Scientist: The target is a plasmid stabilization protein from Rhizobiaceae.

Target sequence: MRRRGVRLSERAADDLTAIYDYVADTNPDAGGRVIKGITAKIKAIAASGLTGVSREHMKSGLRMIAVRNHLVYFRVTASHVFVLRILHGRQDISSKDFPESET

Starting minibinder: MALAALSKKKLSKKQKKEIRKTVKEAMKEILKEAFEKIEKEEGEKKEGYYDEYVLDKIEYAIDYALAKARQ

Folding the sequences together gives this model.
């Protein structure tokens, strides 16, 4: 059994800030709970070693998993989970929304 | 008396606005400090990724701001 390290992209970090700002505009407690729910899911992905659904059609190696109303987009290597974006489920997305694929 | 009911009253609009700004600013500072550390250790920033500890710092900043607002 091995736990993967977590790497958070600059875009994903900015996504977290924007999500907090949006939700906390109405309710700061809810904003906090949403962020902590997302961070907990990211840590769970790193611990489990599998999960999420393929989004290969959008970007090579891309996977996605939902956390309530948000989608966590990530890639997995033997040693790390790379979180690329964290977007609301109703946002339109394309391959341009992700960092260049590195093999 | 209604004192006990008031101790857990909903936050005012002003308090909500203050908490939101405080957390947002703290998140920005955490990311800025993490970015600067990478730049100093590697020269020009090349990798666009933060380590996991940033998540822990963000969680702490949220908890701290909410607790302080309710003192």
């Amino acid at each position: 059994m091995r736990r993967r390290g977590v790497r958070l992209s600059e875009r994903a970090a900015d996504d977290l800030t924007a999500i907090y700002d949006y939700v906390a505009d109405t309710n700061p407690d809810a904003g906090g709970r949403v962020i902590k729910g997302i961070t907990a899911k990211i840590k769970a992905i790193a611990a489990s070693g599998l999960t999420g659904v393929s989004r290969e059609h959008m970007k090579s190696g891309l996977r996605m998993i939902a956390v309530r109303n948000h989608l966590v987009y990530f890639r997995v290597t033997a040693s790390h989970v790379f979180v690329l974006r964290i977007l609301h489920g109703r946002q339109d997305i394309s391959s341009k929304d992700f960092p260049e694929s590195e093999t | 008396m209604a004192l006990a009911a008031l101790s857990k009253k909903k936050l005012s609009k002003k308090q909500k606005k203050e908490i939101r700004k405080t957390v947002k600013e703290a998140m920005k500072e955490i990311l800025k400090e993490a970015f600067e550390k990478i730049e100093k250790e590697e020269g020009e920033k090349k990798e666009g990724y933060y380590d996991e500890y940033v998540l822990d710092k963000i969680e702490y900043a949220i908890d701290y701001a909410l607790a302080k607002a309710r003192q």

All structures and outcomes here are computed, with effects judged by interface scores rather than by experiment.

The first trial changes binder leucine 55 to tyrosine, in helix 2. How does it fare?

Colleague: It ranks worse than the start. Leu55 rests against the target's Thr39 and Ile42. Tyrosine also reaches target Val6 and Lys43, but the binder's loop residues Tyr49 and Tyr50 lose some packing. The larger ring may unsettle that loop.

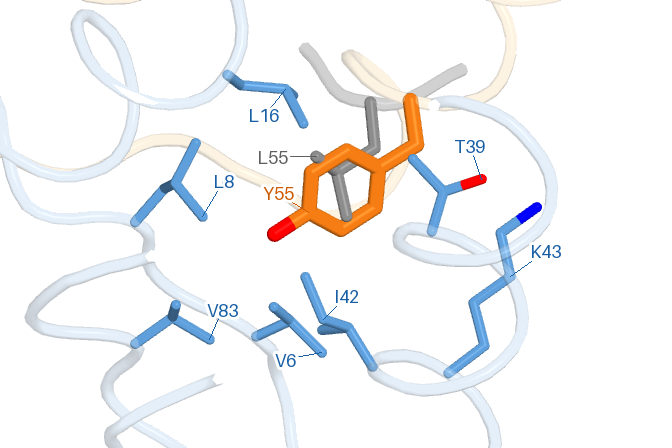
Leucine 55 to tyrosine near target Thr39 and Ile42, with the old side chain gray, the new one orange and target residues blue. The close-ups each come from a single predicted structure, whose polar contacts are dashed; the text goes by what most predictions agree on, which may be fewer bonds.

Scientist: What about isoleucine 19 to valine, in the binder's helix 1?

Colleague: That is superior by the score and becomes the current lead. Both side chains touch target Pro28, and binder Ile62 now meets target Tyr20. Trimming a methyl group may let the surfaces settle together.

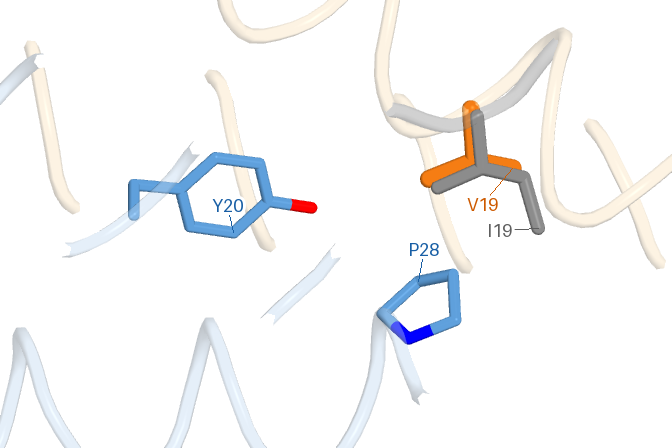
Isoleucine 19 to valine, with target Tyr20 and Pro28.

Scientist: With Val19 carried forward, what does leucine 31 to isoleucine do in the same helix?

Colleague: It ranks worse. Either isomer contacts target Ala13, but binder Asp51 loses its salt bridge to target Arg7, and binder Ile62 leaves target Tyr20. Branching nearer the backbone may shift how the helix sits.

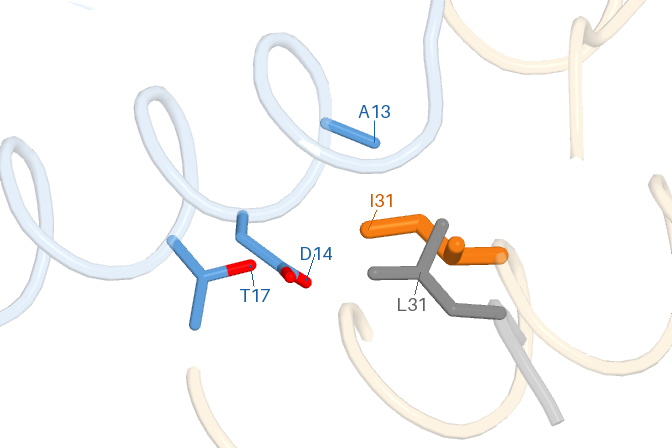
Leucine 31 to isoleucine, near target Ala13 and Thr17.

Scientist: And lysine 16 to tyrosine, earlier in helix 1?

Colleague: The result is inferior by the score. Tyrosine keeps lysine's contact with target Pro28 and adds a hydrogen bond to target Asp29. However, binder Val19 and Leu66 lose their hold on that patch, so the ring seems to displace useful packing.

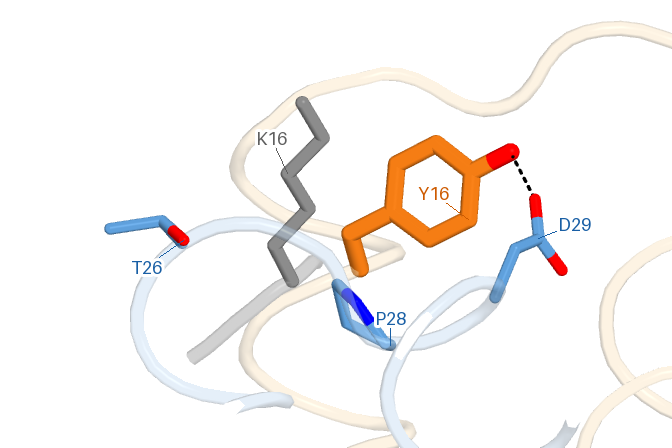
Lysine 16 to tyrosine, beside target Pro28 and Asp29.

Scientist: How does phenylalanine 35 to proline compare, later in that helix?

Colleague: It ranks about level, and the current lead stays. Phe35 lies against target Glu10, while proline makes no lasting contact, and binder Asp51 loses its salt bridge. The aromatic ring apparently contributes little beside this acidic residue.

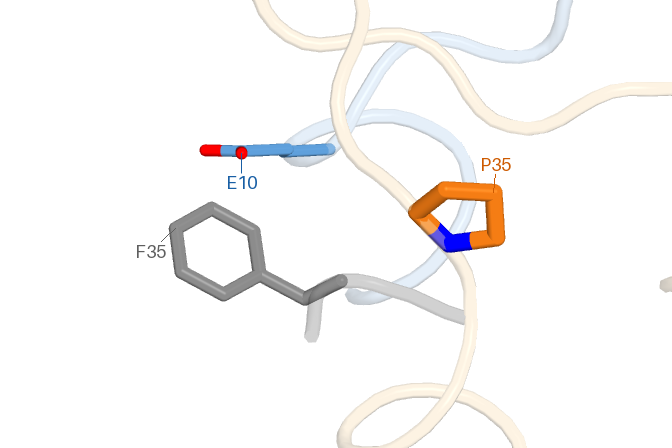
Phenylalanine 35 to proline, with target Glu10.

Scientist: What happens with lysine 24 to alanine, midway along helix 1?

Colleague: The design ranks worse. Lys24 lies along target Asp21 and forms a salt bridge with it, whereas the short, uncharged alanine has no steady partner. No other contacts change, which suggests that the lysine's own interaction matters.

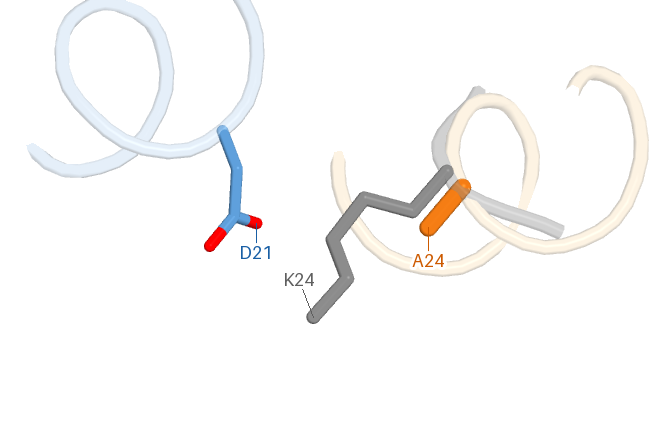
Lysine 24 to alanine, opposite target Asp21.

Scientist: One helical turn along, what about methionine 27 to arginine?

Colleague: By the score, it is inferior. Met27 fits against the target's Leu16, Thr17 and Tyr20. Arginine keeps only Thr17 of these and forms a salt bridge with target Asp14, while contacts elsewhere rearrange. The new charge pair probably cannot repay the lost hydrophobic packing.

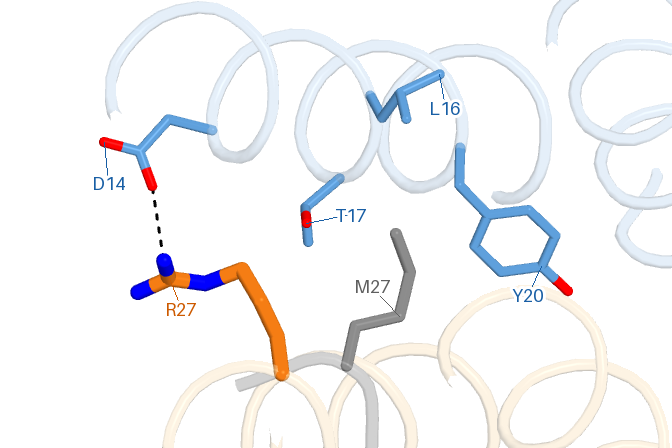
Methionine 27 to arginine, among target Asp14, Leu16, Thr17 and Tyr20.

Scientist: Where does glutamate 52 to phenylalanine rank, at the start of helix 2?

Colleague: About the same as the current lead, so it is not kept. Glu52 makes a salt bridge with target Arg3 and a backbone hydrogen bond with target Val6. Phenylalanine gives these up but leans on target Val6 and Lys43. New packing, here and elsewhere, may offset the losses.

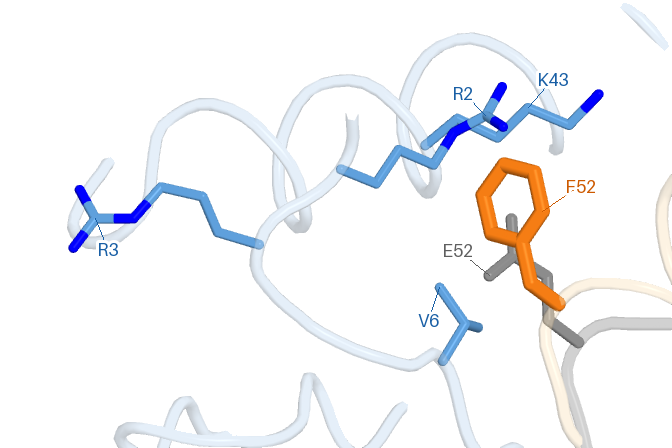
Glutamate 52 to phenylalanine, near target Arg3, Val6 and Lys43.

Scientist: And glutamine 15 to leucine, in helix 1?

Colleague: The ranking is essentially unchanged, and glutamine stays. Neither residue steadily touches the target, which probably explains why polarity matters little here.

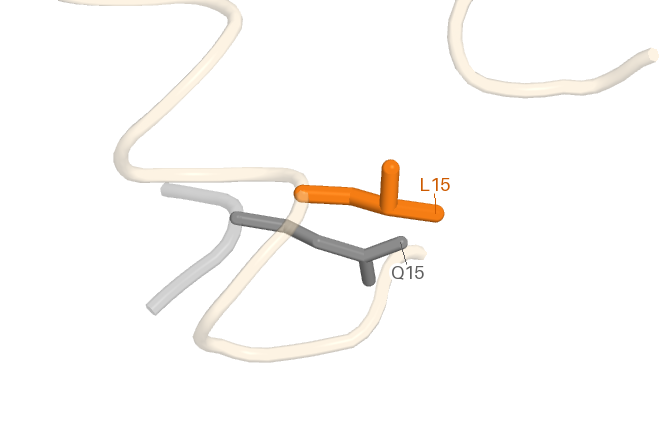
Glutamine 15 to leucine, with no target residue close enough to draw.

Scientist: What comes of arginine 20 to histidine, in the same helix?

Colleague: It roughly ties, so Arg20 remains. Arginine forms salt bridges with the target's Asp21 and Asp25. Histidine loses them but keeps the hydrogen bond to Asp21's backbone, adds one to its side chain and touches target Tyr20. These contacts may substitute for the charge pairing.

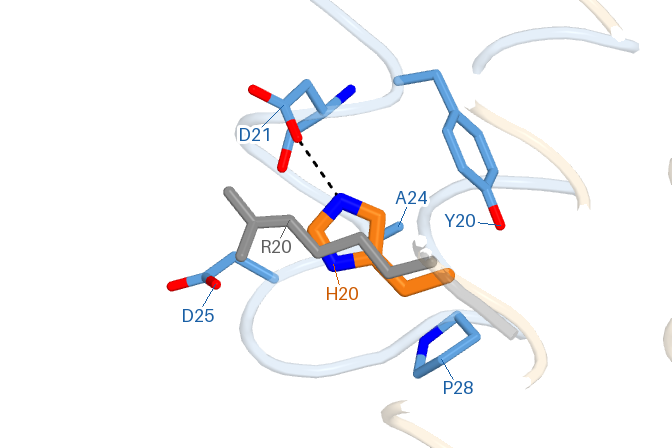
Arginine 20 to histidine, facing target Tyr20, Asp21 and Asp25.

Scientist: Back at binder position 27, how does methionine 27 to leucine do?

Colleague: It ranks far worse. Leucine touches target Thr17 but loses target Leu16 and Tyr20, as arginine does. Being hydrophobic is apparently not enough: the site seems to need methionine's combination of a nonpolar surface and flexible, unbranched reach.

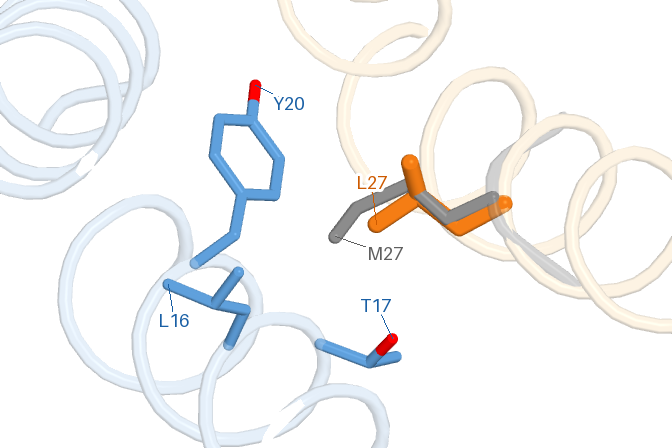
Methionine 27 to leucine, with target Leu16, Thr17 and Tyr20.

Scientist: What about aspartate 63 to glutamate, in helix 2?

Colleague: The two rank about equally, and aspartate is retained. Each forms a salt bridge with target Lys36, whose flexible side chain can presumably accommodate either length.

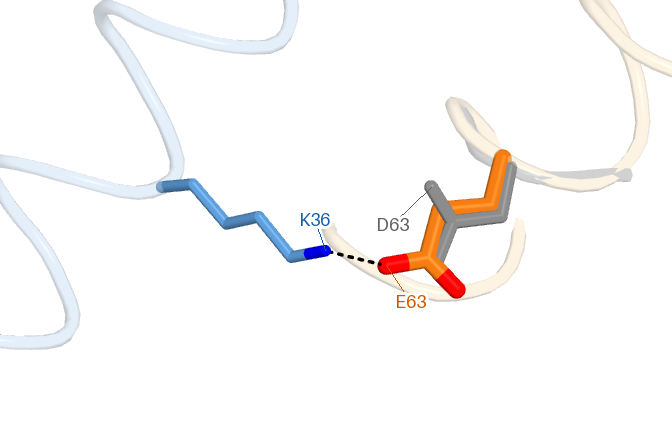
Aspartate 63 to glutamate, opposite target Lys36.

Scientist: In the loop between the binder's helices, what does tyrosine 49 to methionine do?

Colleague: That change is inferior by the score. Tyr49 spreads over the target's strand residues Arg7, Leu8, Ser9, Phe82 and Leu84. Methionine instead makes a backbone hydrogen bond with target Leu8 and touches target Glu10, while binder Asp51 loses its salt bridge. This particular loop arrangement may fit less well.

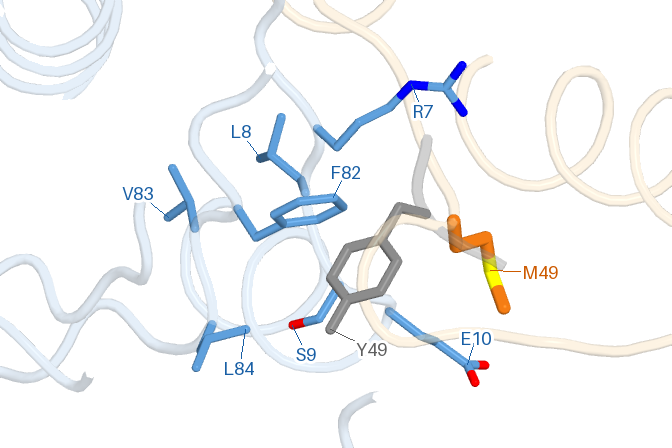
Tyrosine 49 to methionine, near target Arg7, Leu8, Glu10 and Phe82.

Scientist: How does isoleucine 62 to phenylalanine fare, in helix 2?

Colleague: It is far inferior by the score. Ile62 nestles against the target's Tyr20, Gly32 and Ile35. Phenylalanine keeps Tyr20 and Gly32 but trades Ile35 for target Lys36. The space over the glycine probably suits a compact aliphatic group better than a rigid ring.

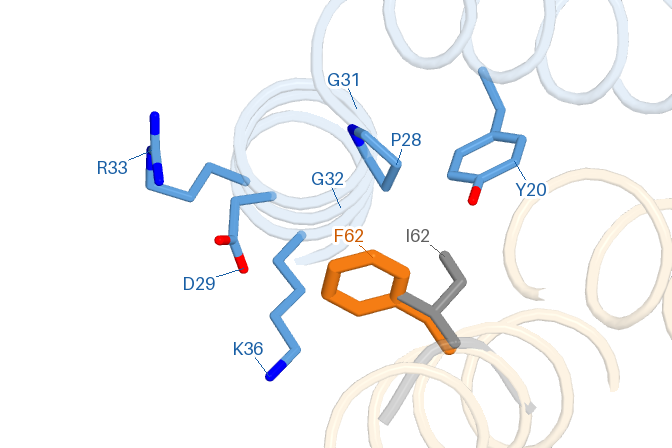
Isoleucine 62 to phenylalanine, beside target Tyr20, Gly32 and Lys36.

Scientist: And glutamate 52 to methionine, in the same helix?

Colleague: This one ranks worse. Methionine touches only target Lys43, giving up glutamate's links to target Arg3 and Val6. Phenylalanine also loses Arg3 but keeps touching Val6 and holds its rank, so Val6 may be the more important partner.

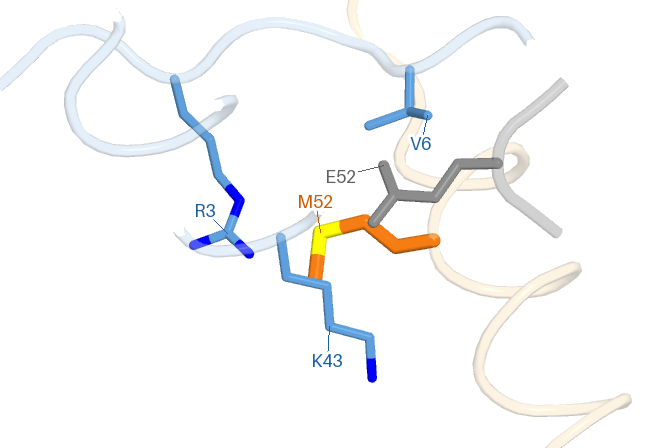
Glutamate 52 to methionine, with target Arg3, Val6 and Lys43.

Scientist: Returning to the loop, what about tyrosine 49 to proline?

Colleague: It comes out about even and is not adopted. Proline exchanges tyrosine's broad strand contacts for target Gly5. Binder Tyr50 loses its backbone hydrogen bond to target Leu8, while binder Phe35 gains target Ser9 and Ala13. The contacts do not clearly explain why proline is tolerated when methionine is not.

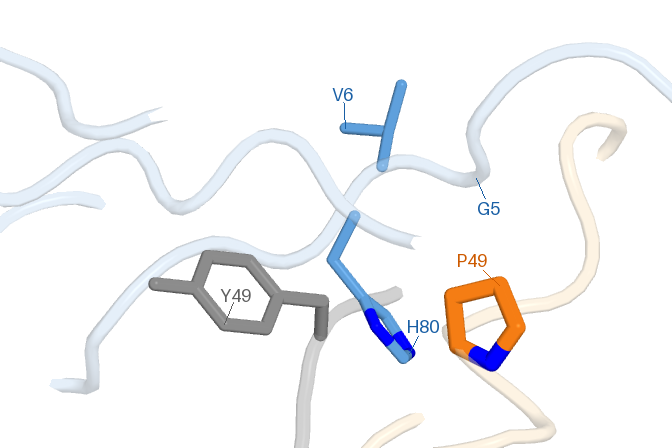
Tyrosine 49 to proline near target Gly5, Val6 and His80, with the old binder overlaid on the new pose.

Scientist: What does phenylalanine 35 to glycine do in helix 1?

Colleague: The rank hardly moves, so the current lead stands. Contact with target Glu10 disappears and nothing else changes. As with proline at this position, the ring looks dispensable.

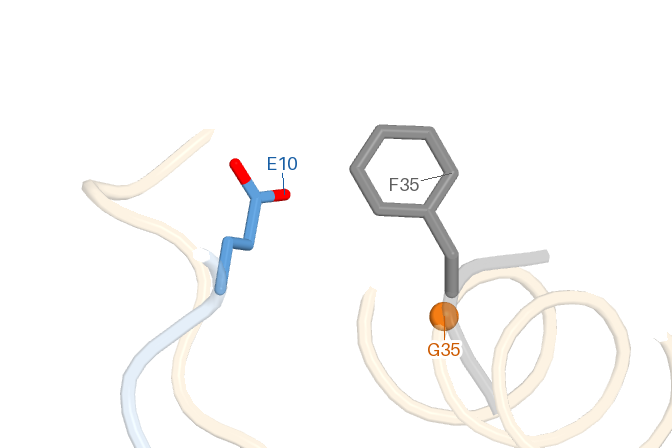
Phenylalanine 35 to glycine, near target Glu10.

Scientist: And phenylalanine 35 to lysine?

Colleague: Lysine ranks better and joins Val19 in the current lead. Where phenylalanine merely touches target Glu10, lysine forms a salt bridge. Since removing the ring alone makes little difference, the complementary charge is the likely source of the gain.

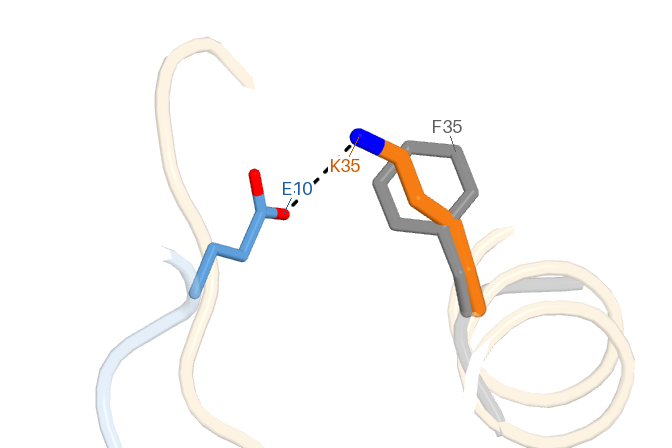
Phenylalanine 35 to lysine, beside target Glu10.

Scientist: On that design, how does glycine 48 to valine fare in the loop?

Colleague: It is superior by the score and is kept. Gly48 only grazes the target's Leu8, Ser9 and Glu10, whereas Val48 makes a backbone hydrogen bond with Glu10. Glycine makes that bond in the starting design, so the less flexible valine may steady an arrangement already available. Binder Glu52 also gains target Lys43, although binder Tyr49 loses some contacts and Asp51 loses its salt bridge.

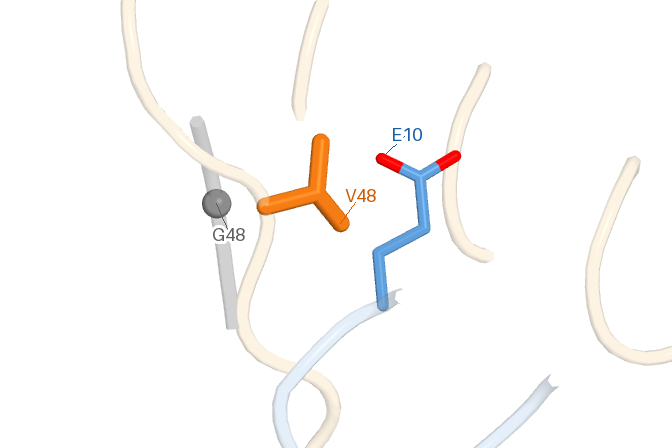
Glycine 48 to valine, with target Glu10.

Scientist: Which design ranks best overall?

Colleague: The one combining isoleucine 19 to valine, phenylalanine 35 to lysine and glycine 48 to valine. It ranks far better than the start, and its interface is predicted with confidence.

Final sequence: MALAALSKKKLSKKQKKEVRKTVKEAMKEILKEAKEKIEKEEGEKKEVYYDEYVLDKIEYAIDYALAKARQ

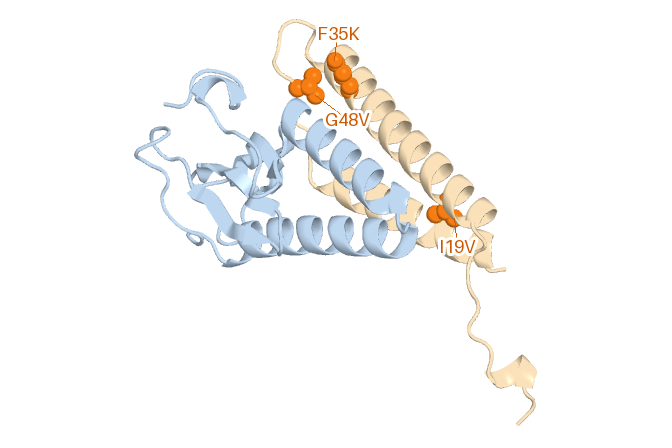
The final complex, with the target pale blue, the binder pale orange and the changed side chains Val19, Lys35 and Val48 as orange spheres.

Scientist: So what does this target want from a binder?

Colleague: The predictions favor closely fitted nonpolar side chains against the target's helices. Binder Met27, against target Leu16 and Tyr20, and binder Ile62, against target Gly32 and Ile35, appear most sensitive. Around them, the binder does best with a small valine at 19 and leucines at 31 and 55.

They also favor binder lysines at 24 and 35, facing target Asp21 and Glu10. Binder position 20 accepts arginine or histidine, and 63 accepts either acid. Along the target's strand and the start of its helix, the preferred design makes backbone hydrogen bonds through Val48 and Tyr50, and keeps residue 52 against target Val6.

In the binder, the predictions argue most strongly against leucine at 27 and phenylalanine at 62. They also disfavor tyrosine at 16 or 55, alanine at 24, arginine at 27, isoleucine at 31 and methionine at 49 or 52. An added hydrogen bond or salt bridge is not expected to help when it displaces well-fitted packing on the target's helices.